Researcher: The target is the Moraxella Clp protease adapter ClpS: MSQHESDIDSQSDVVTKPEQAPEQAEVPLFHVVMHNDNFTTMDFVVFVLVEVFAHGMDKAVSLMMDIHRTGQAIVATLPKEIGEMKIAIVQEYAEEAEFPLLVTLERA

The starting binder is a nanobody: EVQLVESGGGVVQPGRSLRLSCAASGFNLRFNTMHWVRQAPGKGLEWIGNIWVGGYTEYNPSLKSLVTISRDDSTNTLYLQMNSLRAEDTAIYYCARVLLGMGGGSPEIYWGKGTLVTVSS

Backbone model:
Amino acid sequence: MSQHESDIDSQSDVVTKPEQAPEQAEVPLFHVVMHNDNFTTMDFVVFVLVEVFAHGMDKAVSLMMDIHRTGQAIVATLPKEIGEMKIAIVQEYAEEAEFPLLVTLERA
Amino acid sequence: EVQLVESGGGVVQPGRSLRLSCAASGFNLRFNTMHWVRQAPGKGLEWIGNIWVGGYTEYNPSLKSLVTISRDDSTNTLYLQMNSLRAEDTAIYYCARVLLGMGGGSPEIYWGKGTLVTVSS
């Protein structure tokens, strides 16, 4: 008898079989949606799109014009927690600037 | 309430430099594009330049080598530095806040009261 596995194995193992690894699901992505209003200035929106979402200036201006023309735009698509973090940063800027800028998350 | 109060104007000899201030209250300068504009006697308004929300500046090409716009966010104060002043720089100098909301429409413009600069021997 060459193996000694009885007591130590049973004491140390809460799980004696590996659970089947869950099938890897894609991380759910959310659209960060920025909404039009009459008071937040166009240049502030461009600033936020560059500073918080790391867009280039041309893209930021294009997104700002989309918000103006259509009422809203998807400004980023991110995992939920990262989107929430970015929205919180935007809200802090908007509060400091005294603008009513609305940014929301939607499951992509 | 929004207020803009310019100061630092006066009589100055040609060739000298002058720094104008614009004290802002009722809003945060950091998050607003601000402009300097002047009006010489009997002339229309002449745009000098702006400082954008991100801190970048743009200037009237005819004045670019003579002026610098800056701001101090901690004192909420906008500045115009003018160098090598000439008689034609005699004007009332205004700072302005221009608000163009995302919804469009007419921009809302808040003007300072102006400060007179007279360049004279």

Where do they meet?

Modeller: All structures and binding outcomes here are computed, with no laboratory measurement behind them. Numbering runs sequentially along each chain, without an antibody scheme. The binder's CDR1 and CDR2 loops face target helices bearing D43, F47, M57 and Y93. CDR3 forms backbone hydrogen bonds along the target stretch from N36 to M42.

Researcher: Take R to Y at position 30 and L to V at position 99. Binder R30 grazes target Y93 and E96, while L99 rests against target T41.

Modeller: That candidate ranks worse, so the start remains the working design. The tyrosine only brushes target F47, and the shorter valine scarcely reaches T41. Lost packing may contribute, but either change could be responsible.

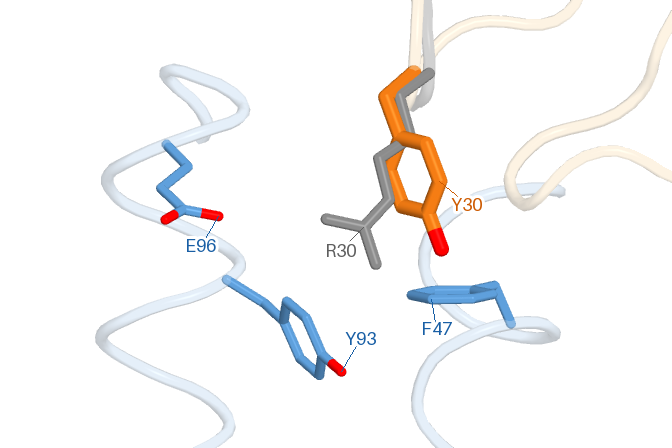
R to Y at binder position 30, with the old side chain gray, the new one orange, and target F47, Y93 and E96 blue. Here and below, any dashes link polar atoms that lie close in one sampled model; the text goes by what most predictions agree on, which may be fewer bonds.

Researcher: What about G to S at position 54 with L to I at position 100? The glycine skims target F47, and the leucine meets target M42 through packing and a backbone hydrogen bond.

Modeller: The pair is predicted to be deleterious and is dropped. Both new residues keep essentially the same contacts, which leaves the decline unexplained.

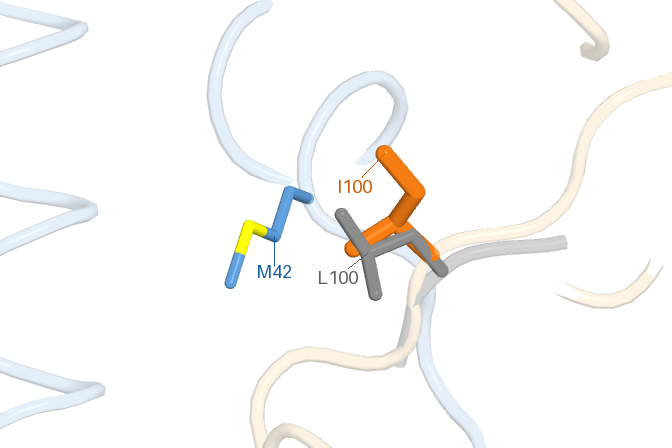
L to I at binder position 100, beside target M42.

Researcher: And M to L at position 102? This CDR3 methionine nestles among target N36, T40, V45 and I67.

Modeller: It is predicted to be neutral, and methionine stays. Leucine keeps those neighbours and the backbone bonds to target T40 and H68, and adds target M64. The pocket seems to accept either hydrophobic side chain.

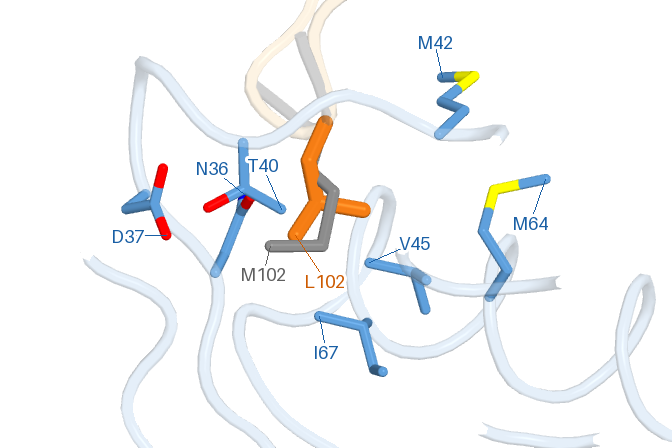
M to L at binder position 102, among target residues including V45, M64 and I67.

Researcher: Consider W to Y at position 52 with L to I at position 100. The CDR2 tryptophan covers target D43, V46 and M57, and the leucine lies against target M42.

Modeller: The ranking hardly moves, and neither is kept. Tyrosine merely grazes M57, while isoleucine preserves the M42 contacts. The tryptophan's broad packing may be dispensable, or offset by new contacts nearby.

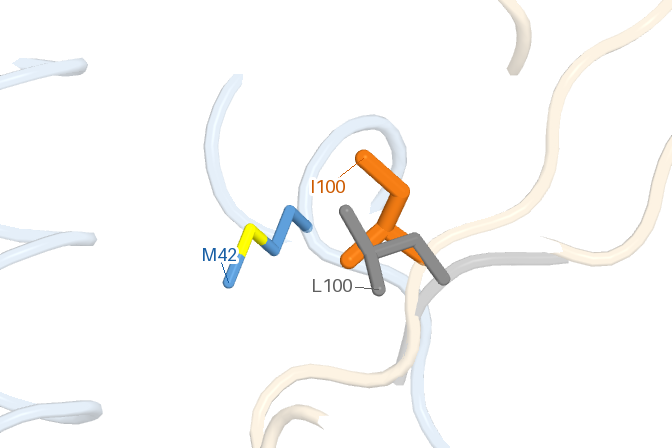
L to I at binder position 100, with target M42.

Researcher: How does G to K at position 54 fare? The glycine has only slight contact with target F47.

Modeller: It is predicted to be neutral, so glycine remains. Lysine reaches target V50 and forms a salt bridge with target E51, but binder W52 and V53 stop packing against target D43. Gains and losses may cancel.

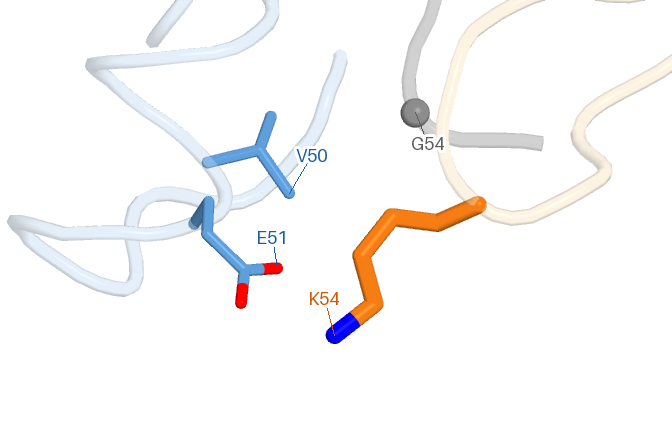
G to K at binder position 54, near target V50 and E51, with the old binder laid onto the new pose.

Researcher: Next is F to I at position 31 with G to D at position 104. The CDR1 phenylalanine sits among target F44, F47, Y93, E96 and A97, and the glycine skims target M42 and H68.

Modeller: This is a far poorer predicted binder and is discarded. Isoleucine retains only F47, and aspartate just brushes target N38. Losing the ring from that largely aromatic patch is a plausible cause, though the aspartate may share the blame.

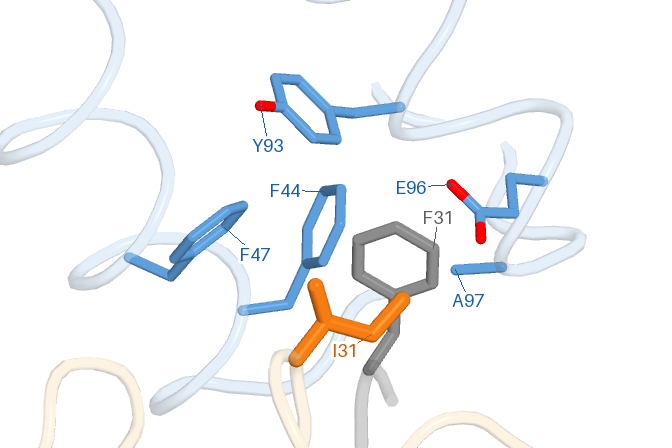
F to I at binder position 31, facing target F44, F47, Y93, E96 and A97.

Researcher: What of V to P at position 53 with G to L at position 101? The valine contacts target D43 and F47, while the glycine lightly touches target N38, T40, T41 and M42.

Modeller: Together they are predicted to be beneficial, and both enter the working design. Proline keeps F47, leucine leans on T41, and binder Y56 gains target M57. Proline may steady CDR2 while leucine adds buried surface, but their contributions cannot be separated.

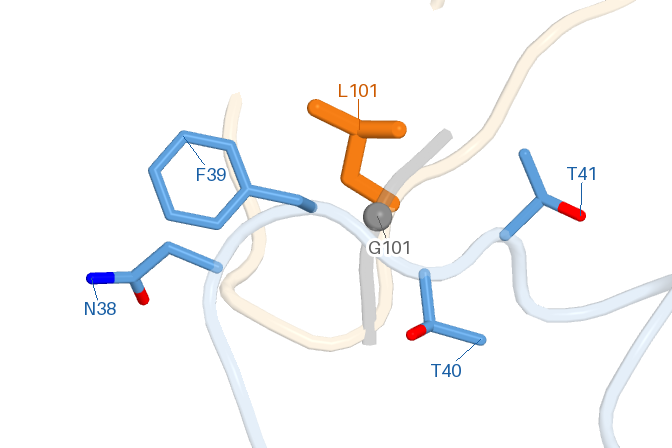
G to L at binder position 101, alongside target N38, F39, T40 and T41.

Researcher: From there, take F to R at position 31 and P to I at position 53. The phenylalanine occupies the patch around target F44, F47 and Y93, and the proline also touches F47.

Modeller: The candidate ranks far worse and is set aside. Arginine keeps Y93 and pairs with target E96, while binder R30 loses its own salt bridge there. Isoleucine contacts target D43 and F47. A charge pair probably cannot replace the ring's packing, although removing proline may also matter.

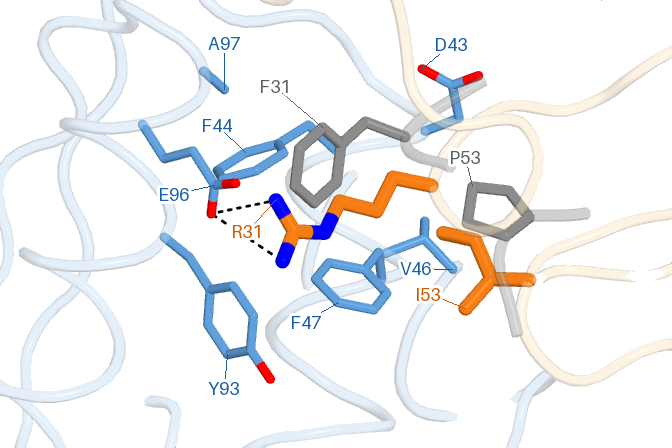
F to R at binder position 31 and P to I at position 53, with target residues including D43, F47, Y93 and E96.

Researcher: And G to Q at position 104 alone? The glycine now only grazes target H68.

Modeller: It is predicted to be harmful, so glycine stays. Glutamine makes only glancing contact with target M42 and H68. The loop may need glycine's backbone freedom, which would also fit the earlier candidate with aspartate here.

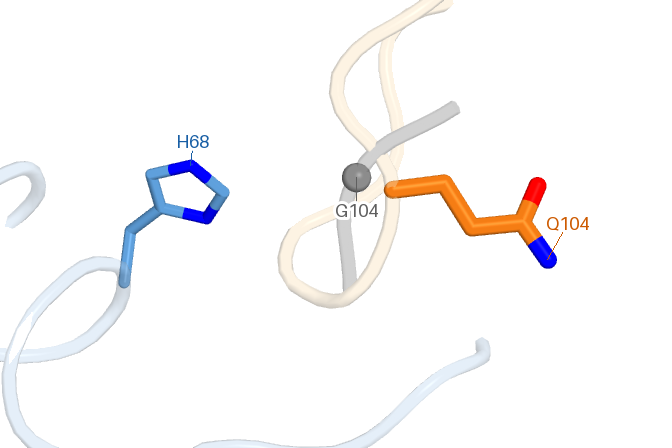
G to Q at binder position 104, near target H68.

Researcher: Consider T to N at position 33 with L to H at position 100. The threonine hydrogen-bonds to target D43 through backbone and side chain, and the leucine holds target M42.

Modeller: This is predicted to bind better and becomes the working design. Asparagine keeps just the backbone bond, and histidine preserves the M42 contacts. Binder R30 trades its salt bridge to target E96 for contacts with target F47 and Y93. That shift might help, but the changed residues' own contacts offer no clear explanation.

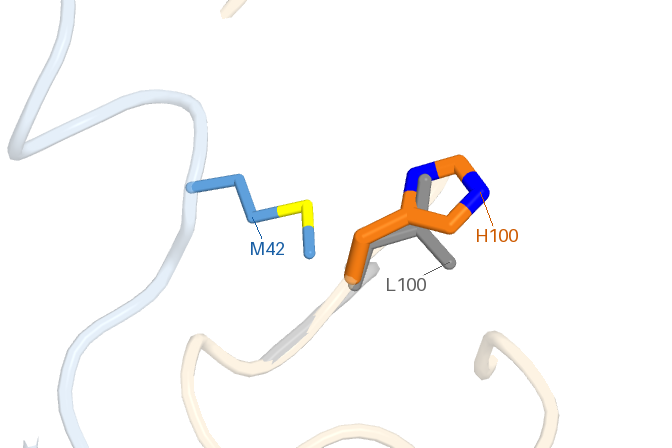
L to H at binder position 100, beside target M42.

Researcher: Then H to T at position 100 with G to D at position 105? The histidine lies against target M42, and the glycine has no lasting target contact.

Modeller: The pair is predicted to be harmless, with no advantage, and is not adopted. Threonine keeps the packing and backbone bond, while aspartate hydrogen-bonds to target H68. That bond may only repay the cost of stripping water from the charge.

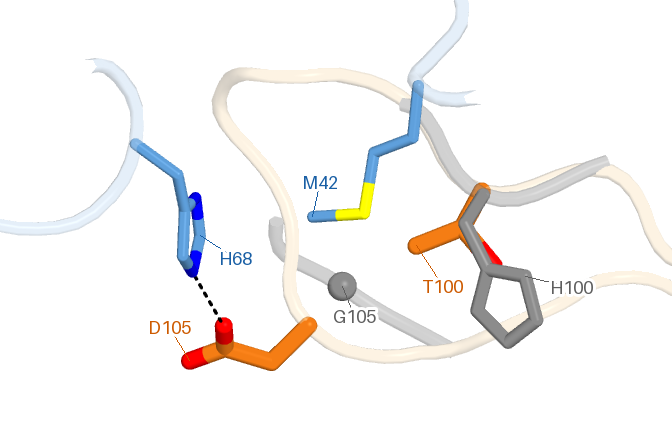
H to T at binder position 100 and G to D at position 105, with target M42 and H68.

Researcher: What about N to K at position 32 with L to D at position 101? The asparagine brushes target D43, and the leucine rests on target T41.

Modeller: They are predicted to be strongly deleterious, and neither is kept. Lysine still only brushes D43, while aspartate sits loosely along target N38 to M42. Exchanging hydrophobic packing for an unpaired charge is a likely cost, though the lysine could contribute.

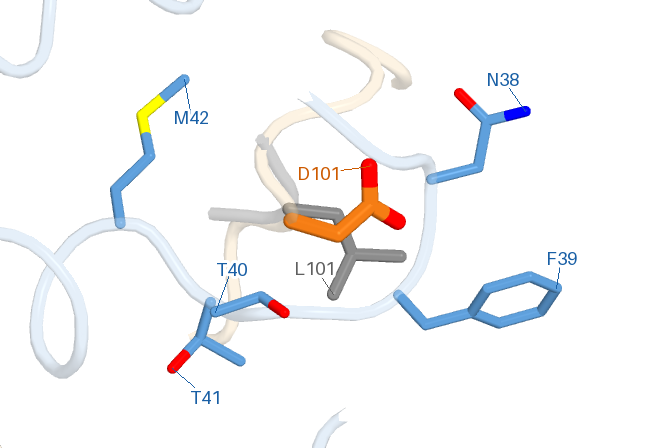
L to D at binder position 101, along target N38 to M42.

Researcher: Take G to L at position 54 with M to L at position 102. The glycine now lacks a steady target partner, and the methionine fills the pocket around target V45, M64 and I67.

Modeller: It ranks about level, leaving the working design unchanged. Binder L54 lies against target F47, V50 and E51, and binder L102 occupies the pocket. As with lysine, extra contact from position 54 seems to buy little.

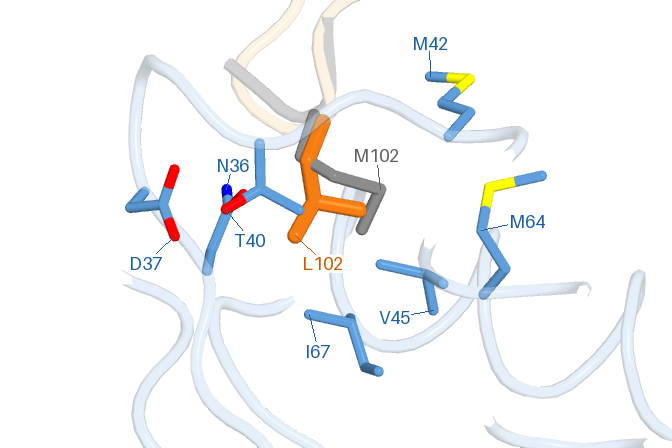
M to L at binder position 102, with target residues including T40, V45, M64 and I67.

Researcher: And N to K at position 28? This CDR1 asparagine hydrogen-bonds to target E96.

Modeller: The change is predicted to be neutral and is left out. Lysine packs against E96 and forms a salt bridge. Binder R30 also pairs with E96, abandoning target F47 and Y93, so the exchange may be roughly even.

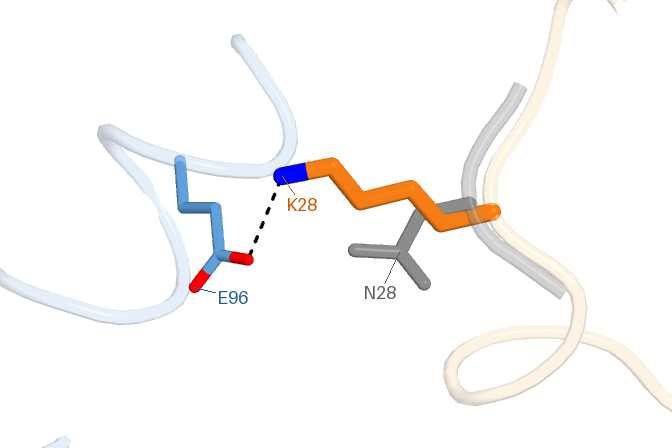
N to K at binder position 28, beside target E96.

Researcher: How about F to L at position 31 with G to A at position 103? The phenylalanine sits in its aromatic patch, and the glycine shares a backbone hydrogen bond with target D37.

Modeller: That is predicted to bind worse, so both are dropped. Leucine reaches the same target residues as the ring, while alanine touches target N38 but loses the D37 bond. Either a less snug fit or the missing bond could explain it.

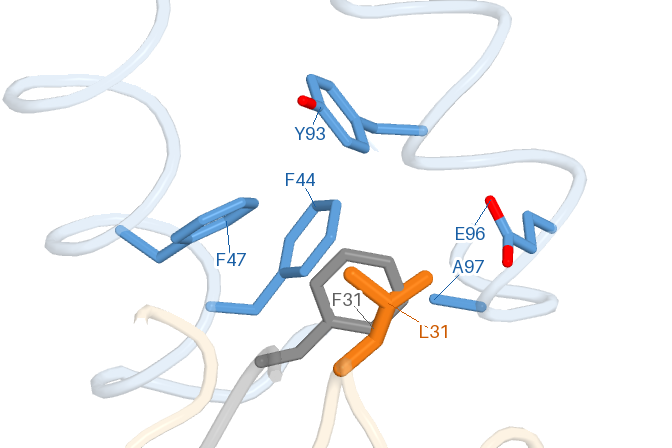
F to L at binder position 31, facing target F44, F47, Y93, E96 and A97.

Researcher: What of M to L at position 102 with G to S at position 103? The old residues supply the pocket contacts and that bond to target D37.

Modeller: It is an equally good predicted binder, near enough, and the working design stands. Leucine again fits the pocket. Serine loses the D37 bond but hydrogen-bonds to target N36 and N38, perhaps compensating as alanine cannot.

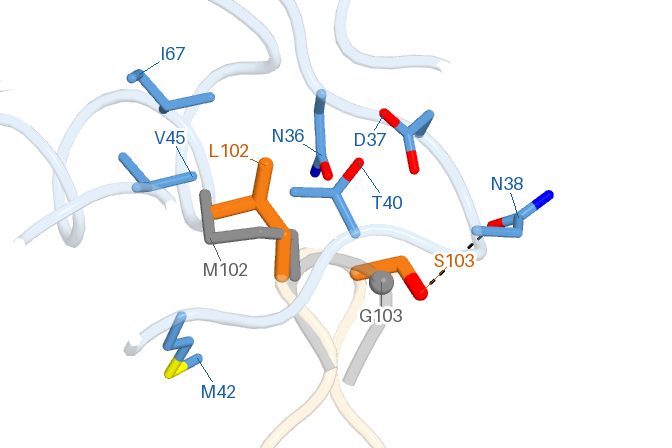
M to L at binder position 102 and G to S at position 103, with target residues including N36, D37, N38 and V45.

Researcher: And W to I at position 52? The tryptophan still spans target D43, V46 and M57.

Modeller: It is predicted to be helpful and is carried forward. Isoleucine itself scarcely reaches D43, but binder N33 and P53 now pack against that residue, and N33 gains a side-chain hydrogen bond to it. Removing the bulky ring may let these neighbours settle closer.

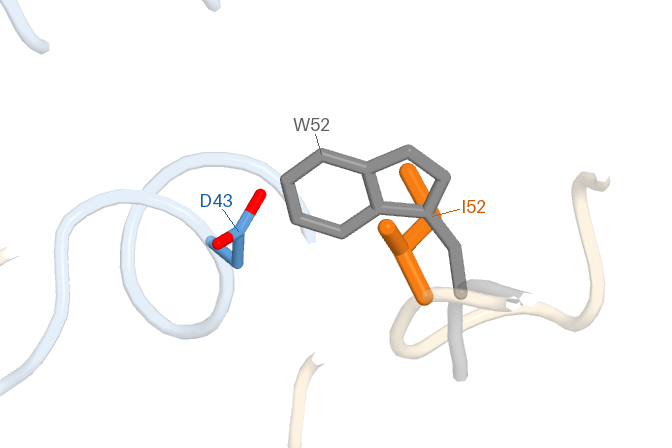
W to I at binder position 52, near target D43, with the old binder laid onto the new pose.

Researcher: Which design comes out best overall?

Modeller: The one combining N33, I52, P53, H100 and L101. It ranks far better than the start, and its interface is confidently predicted: EVQLVESGGGVVQPGRSLRLSCAASGFNLRFNNMHWVRQAPGKGLEWIGNIIPGGYTEYNPSLKSLVTISRDDSTNTLYLQMNSLRAEDTAIYYCARVLHLMGGGSPEIYWGKGTLVTVSS

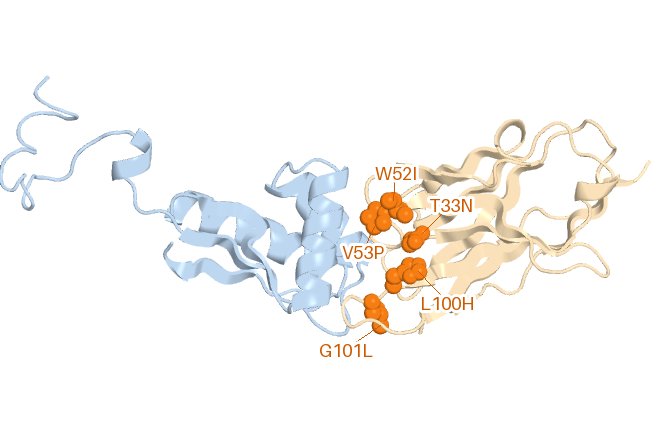
The final complex, with the target pale blue, the binder pale orange, and side chains that differ from the start as orange spheres.

Researcher: So what does this target want from a binder?

Modeller: The predictions favor phenylalanine at binder position 31, against target F44, F47 and Y93, and methionine or leucine at 102, against target V45, M64 and I67. Binder positions 100, 102 and 103 supply backbone bonds to target M42, T40 and D37, with the bond from 100 surviving varied side chains. Around target D43, they favor binder N33 and P53 beside a compact I52. Leucine suits 101, finally resting on target F39. Of the retained changes, only I52 is assessed alone.

They argue against candidates that remove the ring at 31, put aspartate at 101 or replace glycine at 104. Added salt bridges from 28 or 54 bring no predicted gain in binding.